Biochemist: The target is a DUF4166 domain-containing protein from Halobacteria.

Target sequence: MNSVFERALGPAYADLHPAIQERYALTSTDNRRCVGHGQMRSIKRNRLALPVLWAGTNRNLLFPETGTDVPFQVRTVPFDENGVESVAYIRWFDVGPGRRFDAYMQYDEERDCIVDVLGTYRTLHTELRLTATSTGALHIETGDQWFVYGHRSIAIPKPLRADVNVTERYDDDRDRFEIAVAISNPLVGFVFGYDGWFTVEYEESPGLRSEDAPANVGDLR

Starting binder: GEEEIEKINKKLAKKLKKVRKRMDKKAKKKYGDDKRKRAVFYAGLYIKYAMEGAEYPKSPDVYMDNADSFSVSVIELMQEAEEEAQ

This is the structural model for those sequences.
Amino acid sequence: MNSVFERALGPAYADLHPAIQERYALTSTDNRRCVGHGQMRSIKRNRLALPVLWAGTNRNLLFPETGTDVPFQVRTVPFDENGVESVAYIRWFDVGPGRRFDAYMQYDEERDCIVDVLGTYRTLHTELRLTATSTGALHIETGDQWFVYGHRSIAIPKPLRADVNVTERYDDDRDRFEIAVAISNPLVGFVFGYDGWFTVEYEESPGLRSEDAPANVGDLR
Amino acid sequence: GEEEIEKINKKLAKKLKKVRKRMDKKAKKKYGDDKRKRAVFYAGLYIKYAMEGAEYPKSPDVYMDNADSFSVSVIELMQEAEEEAQ
Repeated sequence: MNSVFERALGPAYADLHPAIQERYALTSTDNRRCVGHGQMRSIKRNRLALPVLWAGTNRNLLFPETGTDVPFQVRTVPFDENGVESVAYIRWFDVGPGRRFDAYMQYDEERDCIVDVLGTYRTLHTELRLTATSTGALHIETGDQWFVYGHRSIAIPKPLRADVNVTERYDDDRDRFEIAVAISNPLVGFVFGYDGWFTVEYEESPGLRSEDAPANVGDLR
Repeated sequence: GEEEIEKINKKLAKKLKKVRKRMDKKAKKKYGDDKRKRAVFYAGLYIKYAMEGAEYPKSPDVYMDNADSFSVSVIELMQEAEEEAQ
């Protein structure tokens, strides 16, 4: 019944713009996904962060390429993972060889927030705190972050955390979504960010497909 | 079995110690007295080895210990940079 995002926002979900409510209300039983197409007006990064960004390129995380008016796609795919309501949030950017930025989200009852699982091997975990702004935009901030090693988890020290801020709003005049993402860190300040627009379509989706998962991630050793 | 894994871990730990020495020389040569840039260099190594430990679960403790040593270096260099700025 309730999506991962409805659970995270609780009563505040109703304060979101109706188009955002529709986009984020999808559940694994809706047999639908949301596919967005558009452009990122700007993709920027801090040159000081290049070693970290380079480390992410093989894992469908951040990337060092920048650009303007970059073709962009985002897929929001609800699915059931062993009885747990889940959402895959898969971004694609037409820079370099074509870059992905993959995330998998579930509501964590003990933490009372969404836990976002990032990267090809689902190793980076981060808390997401969602709010609805006074203008009906969705705002997302990160909390604690950790790596998962099989049965173990290792907290990321605060100086090494990625402080992520996302704002998604709906522009009624242009009839499209607007998104801005800014990632910073106490060590370097601004790390990586993008902003732009996209429009969405809803299509039948009985869950995850093979193209939703990262390809060729196998034998990294 | 368990002895084979320990043998692999010892070999990997020696390899990572050699990598650490090489990376220390590289950081000093390339960045010198720039503590912030050296800290960023080690932050990249922290992430690399933390992610490799999660991706190759045969030796997670060795990768975790290695990653943690880089995180300590990041913290120390940032503290030094702050002290130098005062």

Structural biologist: Every structure and outcome here is computed, not measured.

Biochemist: What does methionine in place of the binder's Ala50 do?

Structural biologist: Predicted binding is essentially unchanged. Ala50, in helix 2, rests on target Phe147 and hydrogen-bonds through its backbone to Tyr149. Methionine keeps both and reaches Ile154, without evident benefit. The starting design remains our reference.

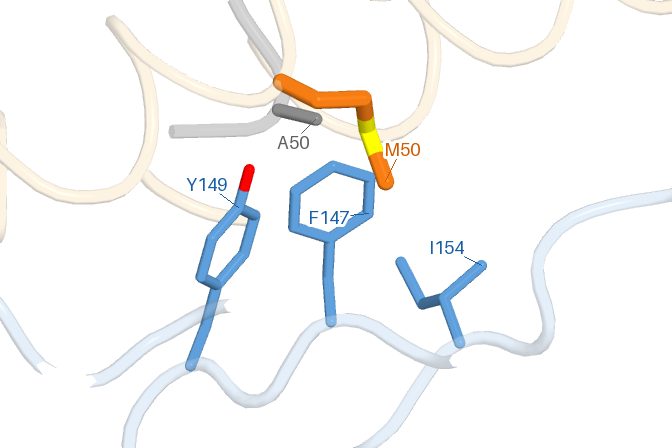
Methionine in place of Ala50 near Phe147, Tyr149 and Ile154, with the old side chain gray, the new orange and target residues blue. In every panel, a dashed line is a polar contact in that particular model; the description keeps to bonds found in a majority of the models.

Biochemist: And prolines in place of Arg36 and Ser71?

Structural biologist: That variant scores far below the reference. Arg36, in helix 2, donates a hydrogen bond to target Leu187's backbone, while Ser71, in helix 3, grazes target Leu160. With the prolines, no reliable complex emerges. Proline lacks a backbone NH, so either could disrupt its helix.

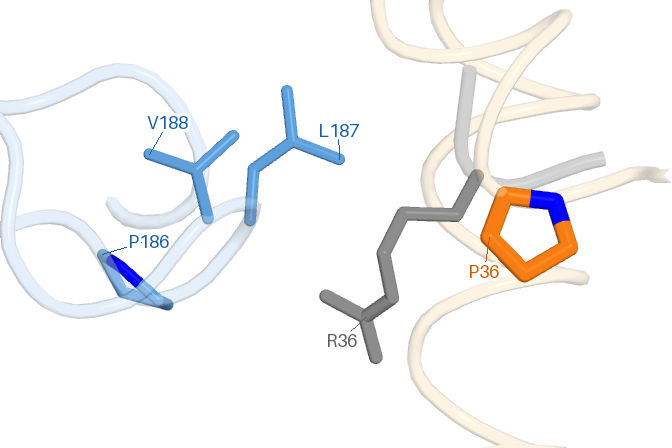
Proline in place of Arg36, overlaid on the earlier pose, near target Pro186, Leu187 and Val188.

Biochemist: What about aspartate in place of Val40, with valine in place of Tyr46?

Structural biologist: The modelled interface deteriorates severely. Both sit in helix 2, Val40 against target Leu187 and Val188, Tyr46 against Phe147 and Leu160. The variant's placement is uncertain, but a charge among hydrocarbons and the loss of a broad ring are both plausible causes.

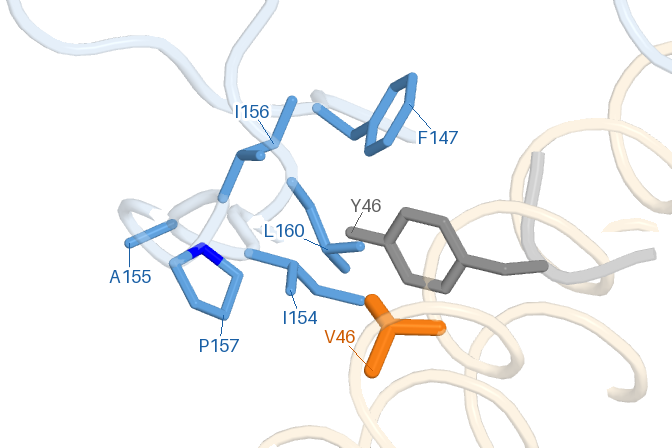
Valine in place of Tyr46 near target Phe147, Ile156 and Leu160.

Biochemist: Suppose we have tyrosine in place of Lys48 and alanine in place of Gly53?

Structural biologist: The pair is expected to help, and becomes the reference. Neither new helix 2 residue consistently touches the target, though Gly53 brushed its Tyr149. Elsewhere, binder Glu55 gains a salt bridge and backbone hydrogen bond to target Arg221, while Arg36 loses its hydrogen bond and Met64 leaves target Arg152. Alanine might steady the helix, but the contacts don't identify a cause.

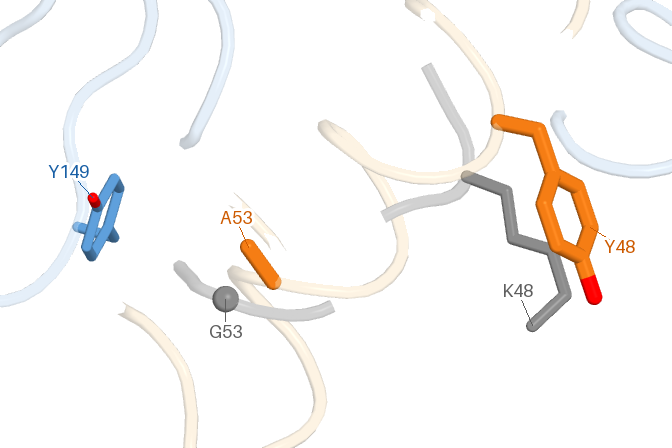
Tyrosine in place of Lys48 and alanine in place of Gly53, with target Tyr149.

Biochemist: How about asparagine in place of Tyr56 and glutamine in place of Pro60?

Structural biologist: Predicted binding is weaker. Tyr56, in a loop, skims target Arg221; asparagine makes no lasting contact. In helix 3, glutamine lies against target Tyr149 as proline did. Glu55 loses its links to Arg221, which may contribute.

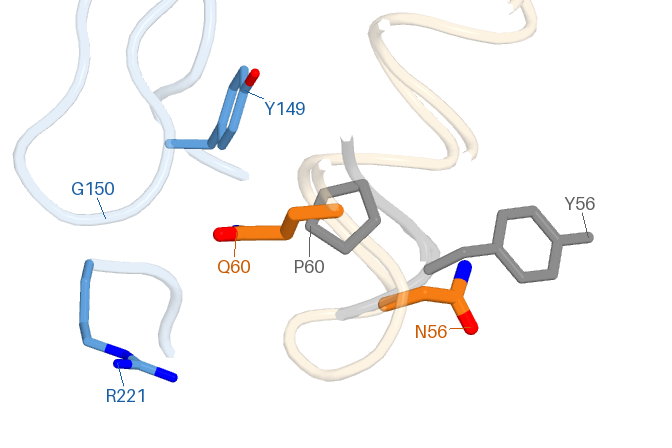
Asparagine in place of Tyr56 and glutamine in place of Pro60, near target Tyr149 and Arg221.

Biochemist: Arginine in place of Glu55, together with glycine in place of Pro57?

Structural biologist: This is computed to be unfavorable. Glu55, in helix 2, pairs with target Arg59 and Arg221. Arginine still touches target Tyr121 but forfeits both salt bridges and sets a positive charge near Arg59. Glycine also gives up the loop proline's contact with target Leu220, so either mutation could be responsible.

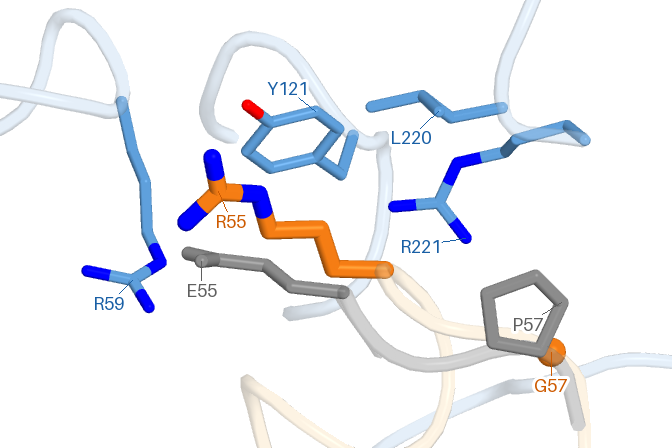
Arginine in place of Glu55 and glycine in place of Pro57, with target Arg59, Tyr121, Leu220 and Arg221.

Biochemist: What happens with just glutamate in place of Pro60?

Structural biologist: It scores below the reference. Glutamate preserves the contact with target Tyr149, but Glu55 again parts from Arg221. Perhaps proline's rigidity helps position the preceding loop in this design.

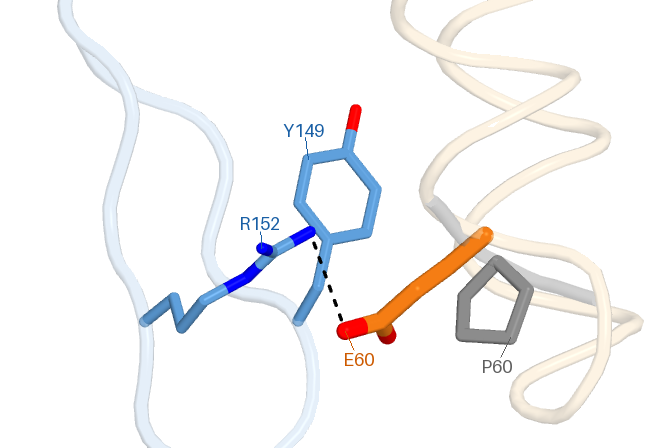
Glutamate in place of Pro60 near target Tyr149 and Arg152.

Biochemist: And alanine in place of Glu52, plus leucine in place of Glu55?

Structural biologist: Together they are expected to hurt. Both helix 2 glutamates form salt bridges with target Arg59, which neutral side chains cannot do. Leucine keeps Tyr121 but loses Arg221, and binder Val40 slips off target Val188. Leaving Arg59 without its acidic partners is probably costly.

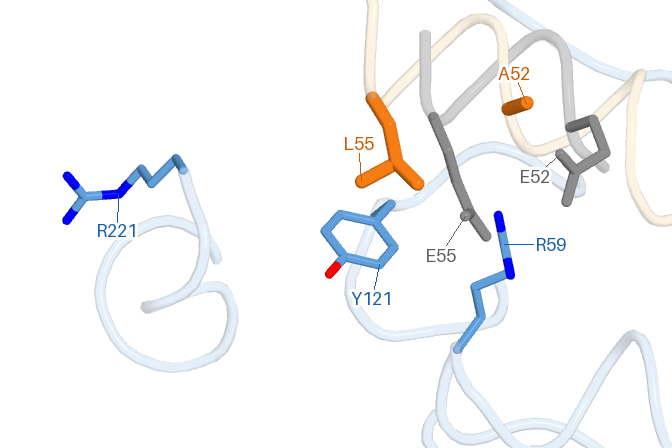
Alanine in place of Glu52 and leucine in place of Glu55, with target Arg59, Tyr121 and Arg221.

Biochemist: What if glutamate in place of Pro60 comes with isoleucine in place of Met64?

Structural biologist: The modelled interface improves, giving a new reference. Glu60 stays on target Tyr149. Further along helix 3, Met64 touched Tyr149 and Ile154, whereas isoleucine touches Tyr149 and Arg152. Since glutamate alone was unfavorable, isoleucine makes the difference in this pairing, perhaps by fitting the target's strands more snugly. Glu55's links to Arg221 vanish here too, so they appear dispensable.

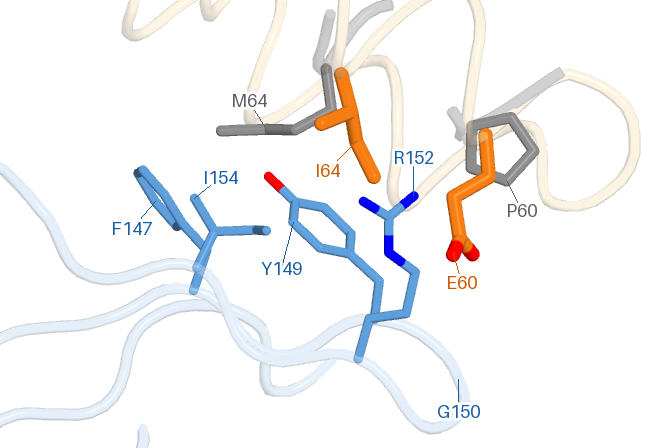
Glutamate in place of Pro60 and isoleucine in place of Met64, near target Tyr149, Arg152 and Ile154.

Biochemist: How does tyrosine in place of Glu55 fare?

Structural biologist: Predicted binding weakens. The ring lies against target Arg59 and Tyr121, but the salt bridge to Arg59 is gone. This single mutation suggests that charge matters more here than added surface, consistent with the arginine and leucine variants.

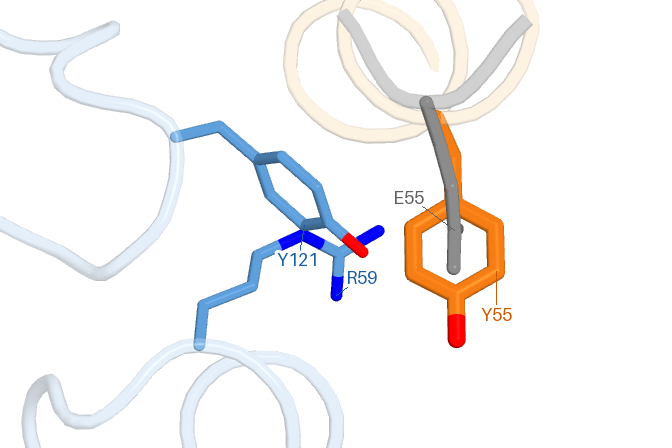
Tyrosine in place of Glu55 beside target Arg59 and Tyr121.

Biochemist: Tryptophan in place of Arg36, with methionine in place of Ala53?

Structural biologist: The combination is computed to be highly unfavorable. In the reference, Arg36 lightly touches target Pro186 and Leu187, and Ala53 now sits against target Tyr149. Tryptophan's rigid ring or methionine's length might not fit, but without a dependable bound arrangement that stays conjecture.

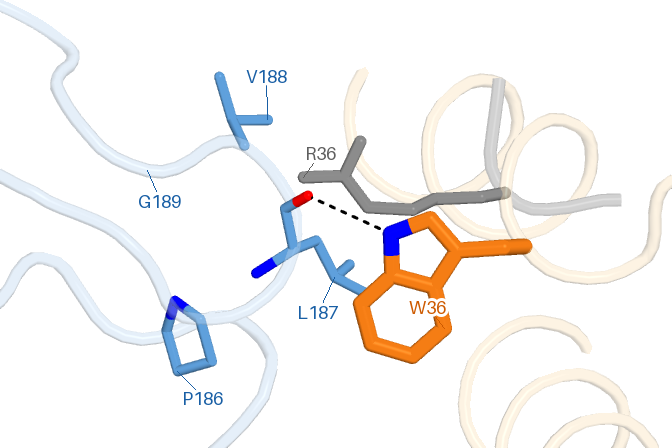
Tryptophan in place of Arg36 near target Pro186, Leu187 and Val188.

Biochemist: What about alanine in place of Gly44?

Structural biologist: It scores above the reference and replaces it. Glycine, in helix 2, hardly reaches target Val52; alanine nestles against both Pro51 and Val52 on a target helix. The methyl group probably fills a small hydrophobic gap, and may also stabilize the binder's helix.

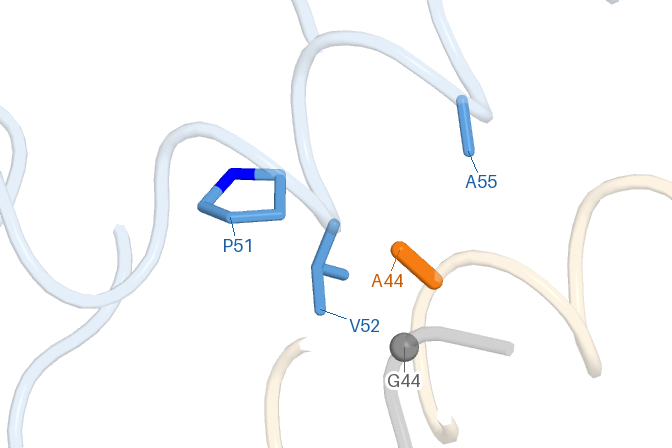
Alanine in place of Gly44 facing target Pro51, Val52 and Ala55.

Biochemist: And methionine in place of Ala50 in this background?

Structural biologist: It scores about level, so alanine stays. Methionine retains target Phe147 and the backbone hydrogen bond, adding packing against Tyr149 and Ile154. Binder Glu60 trades a hydrogen bond to target Gly150's backbone for a salt bridge with Arg152, while Ile64 leaves Arg152 and Ile75 leaves target Pro157. Gains and losses may cancel.

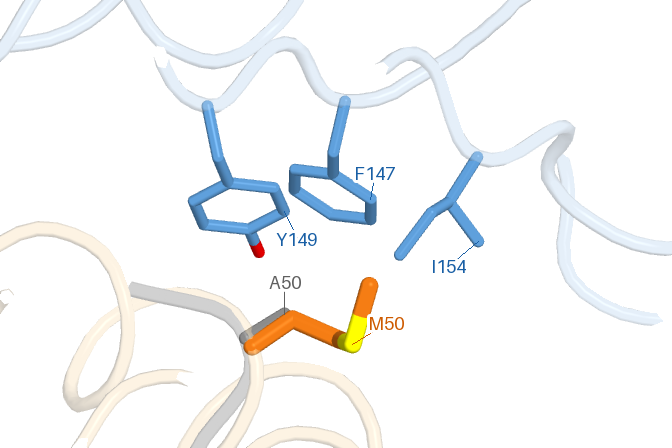
Methionine in place of Ala50 against target Phe147, Tyr149 and Ile154.

Biochemist: Leucine in place of Ala43, along with methionine in place of Ala81?

Structural biologist: Predicted binding is stronger, and both enter the reference. Ala43, in helix 2, scarcely reaches target Val52, Leu160 and Leu187; leucine packs against all three. Met81, in helix 3, only grazes Leu187, where alanine had no stable contact. Among other shifts, binder Val40 gains target Leu48, Glu60 pairs with Arg152, and Ile47 loses Val52. Filling the hydrophobic patch with leucine is the likelier explanation, though no variant separates the two mutations.

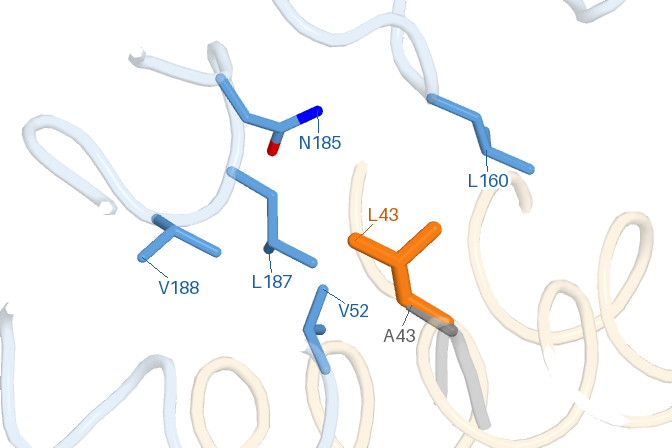
Leucine in place of Ala43 among target Val52, Leu160 and Leu187.

Biochemist: What of alanine in place of Val40 and tryptophan in place of Glu52?

Structural biologist: The modelled interface deteriorates sharply. Val40 fits among target Leu48, Pro51, Leu187 and Val188, a cluster that alanine only skims. Tryptophan loses Glu52's salt bridge to target Arg59. Binder Met51 also leaves target Thr123, and Glu60's salt bridge breaks. Lost packing and lost charge pairing could both contribute.

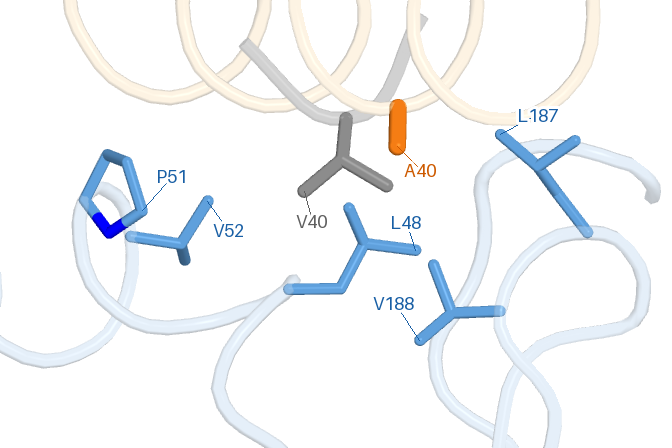
Alanine in place of Val40 near target Leu48, Pro51, Leu187 and Val188.

Biochemist: Which design comes out best?

Structural biologist: The one carrying Leu43, Ala44, Tyr48, Ala53, Glu60, Ile64 and Met81. It scores far above the start, with a confidently predicted interface.

Its sequence: GEEEIEKINKKLAKKLKKVRKRMDKKAKKKYGDDKRKRAVFYLALYIYYAMEAAEYPKSEDVYIDNADSFSVSVIELMQEMEEEAQ

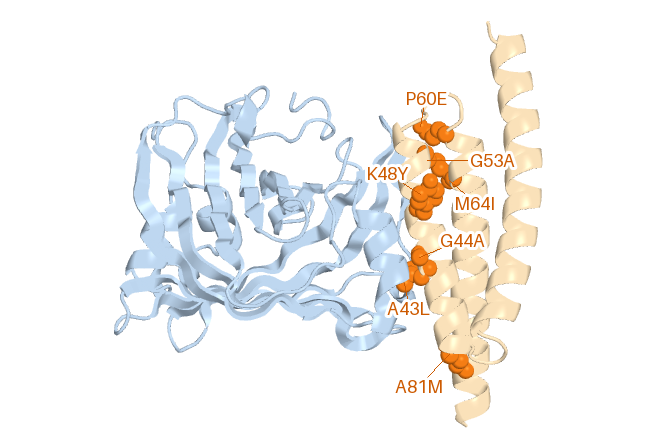
The final complex, with target pale blue, binder pale orange and side chains differing from the start as orange spheres.

Biochemist: So what does this target want from a binder?

Structural biologist: The predictions favor well-fitted hydrophobic side chains on helix 2: Val40, Leu43 and a small Ala44 against the target patch of Leu48, Pro51, Val52, Leu160 and Leu187. From helix 3, Val74, Ile75 and Met78 extend that cover around Leu160 and Leu187. Binder Tyr46 and Met51 contact target Phe147, while Ala50, Ala53, Ala54 and Ile64 meet Tyr149; extra bulk at 50 brings no predicted gain.

They also favor acids facing the target's arginines: Glu52 and Glu55 at Arg59, and Asp61 and Glu60 at Arg152, though Glu60 was favorable only alongside Ile64. Avoid removing the charge at 55. On less direct evidence from paired mutations, avoid prolines within the helices, shrinking or charging Val40, shrinking Tyr46, and replacing Arg36 or Glu52.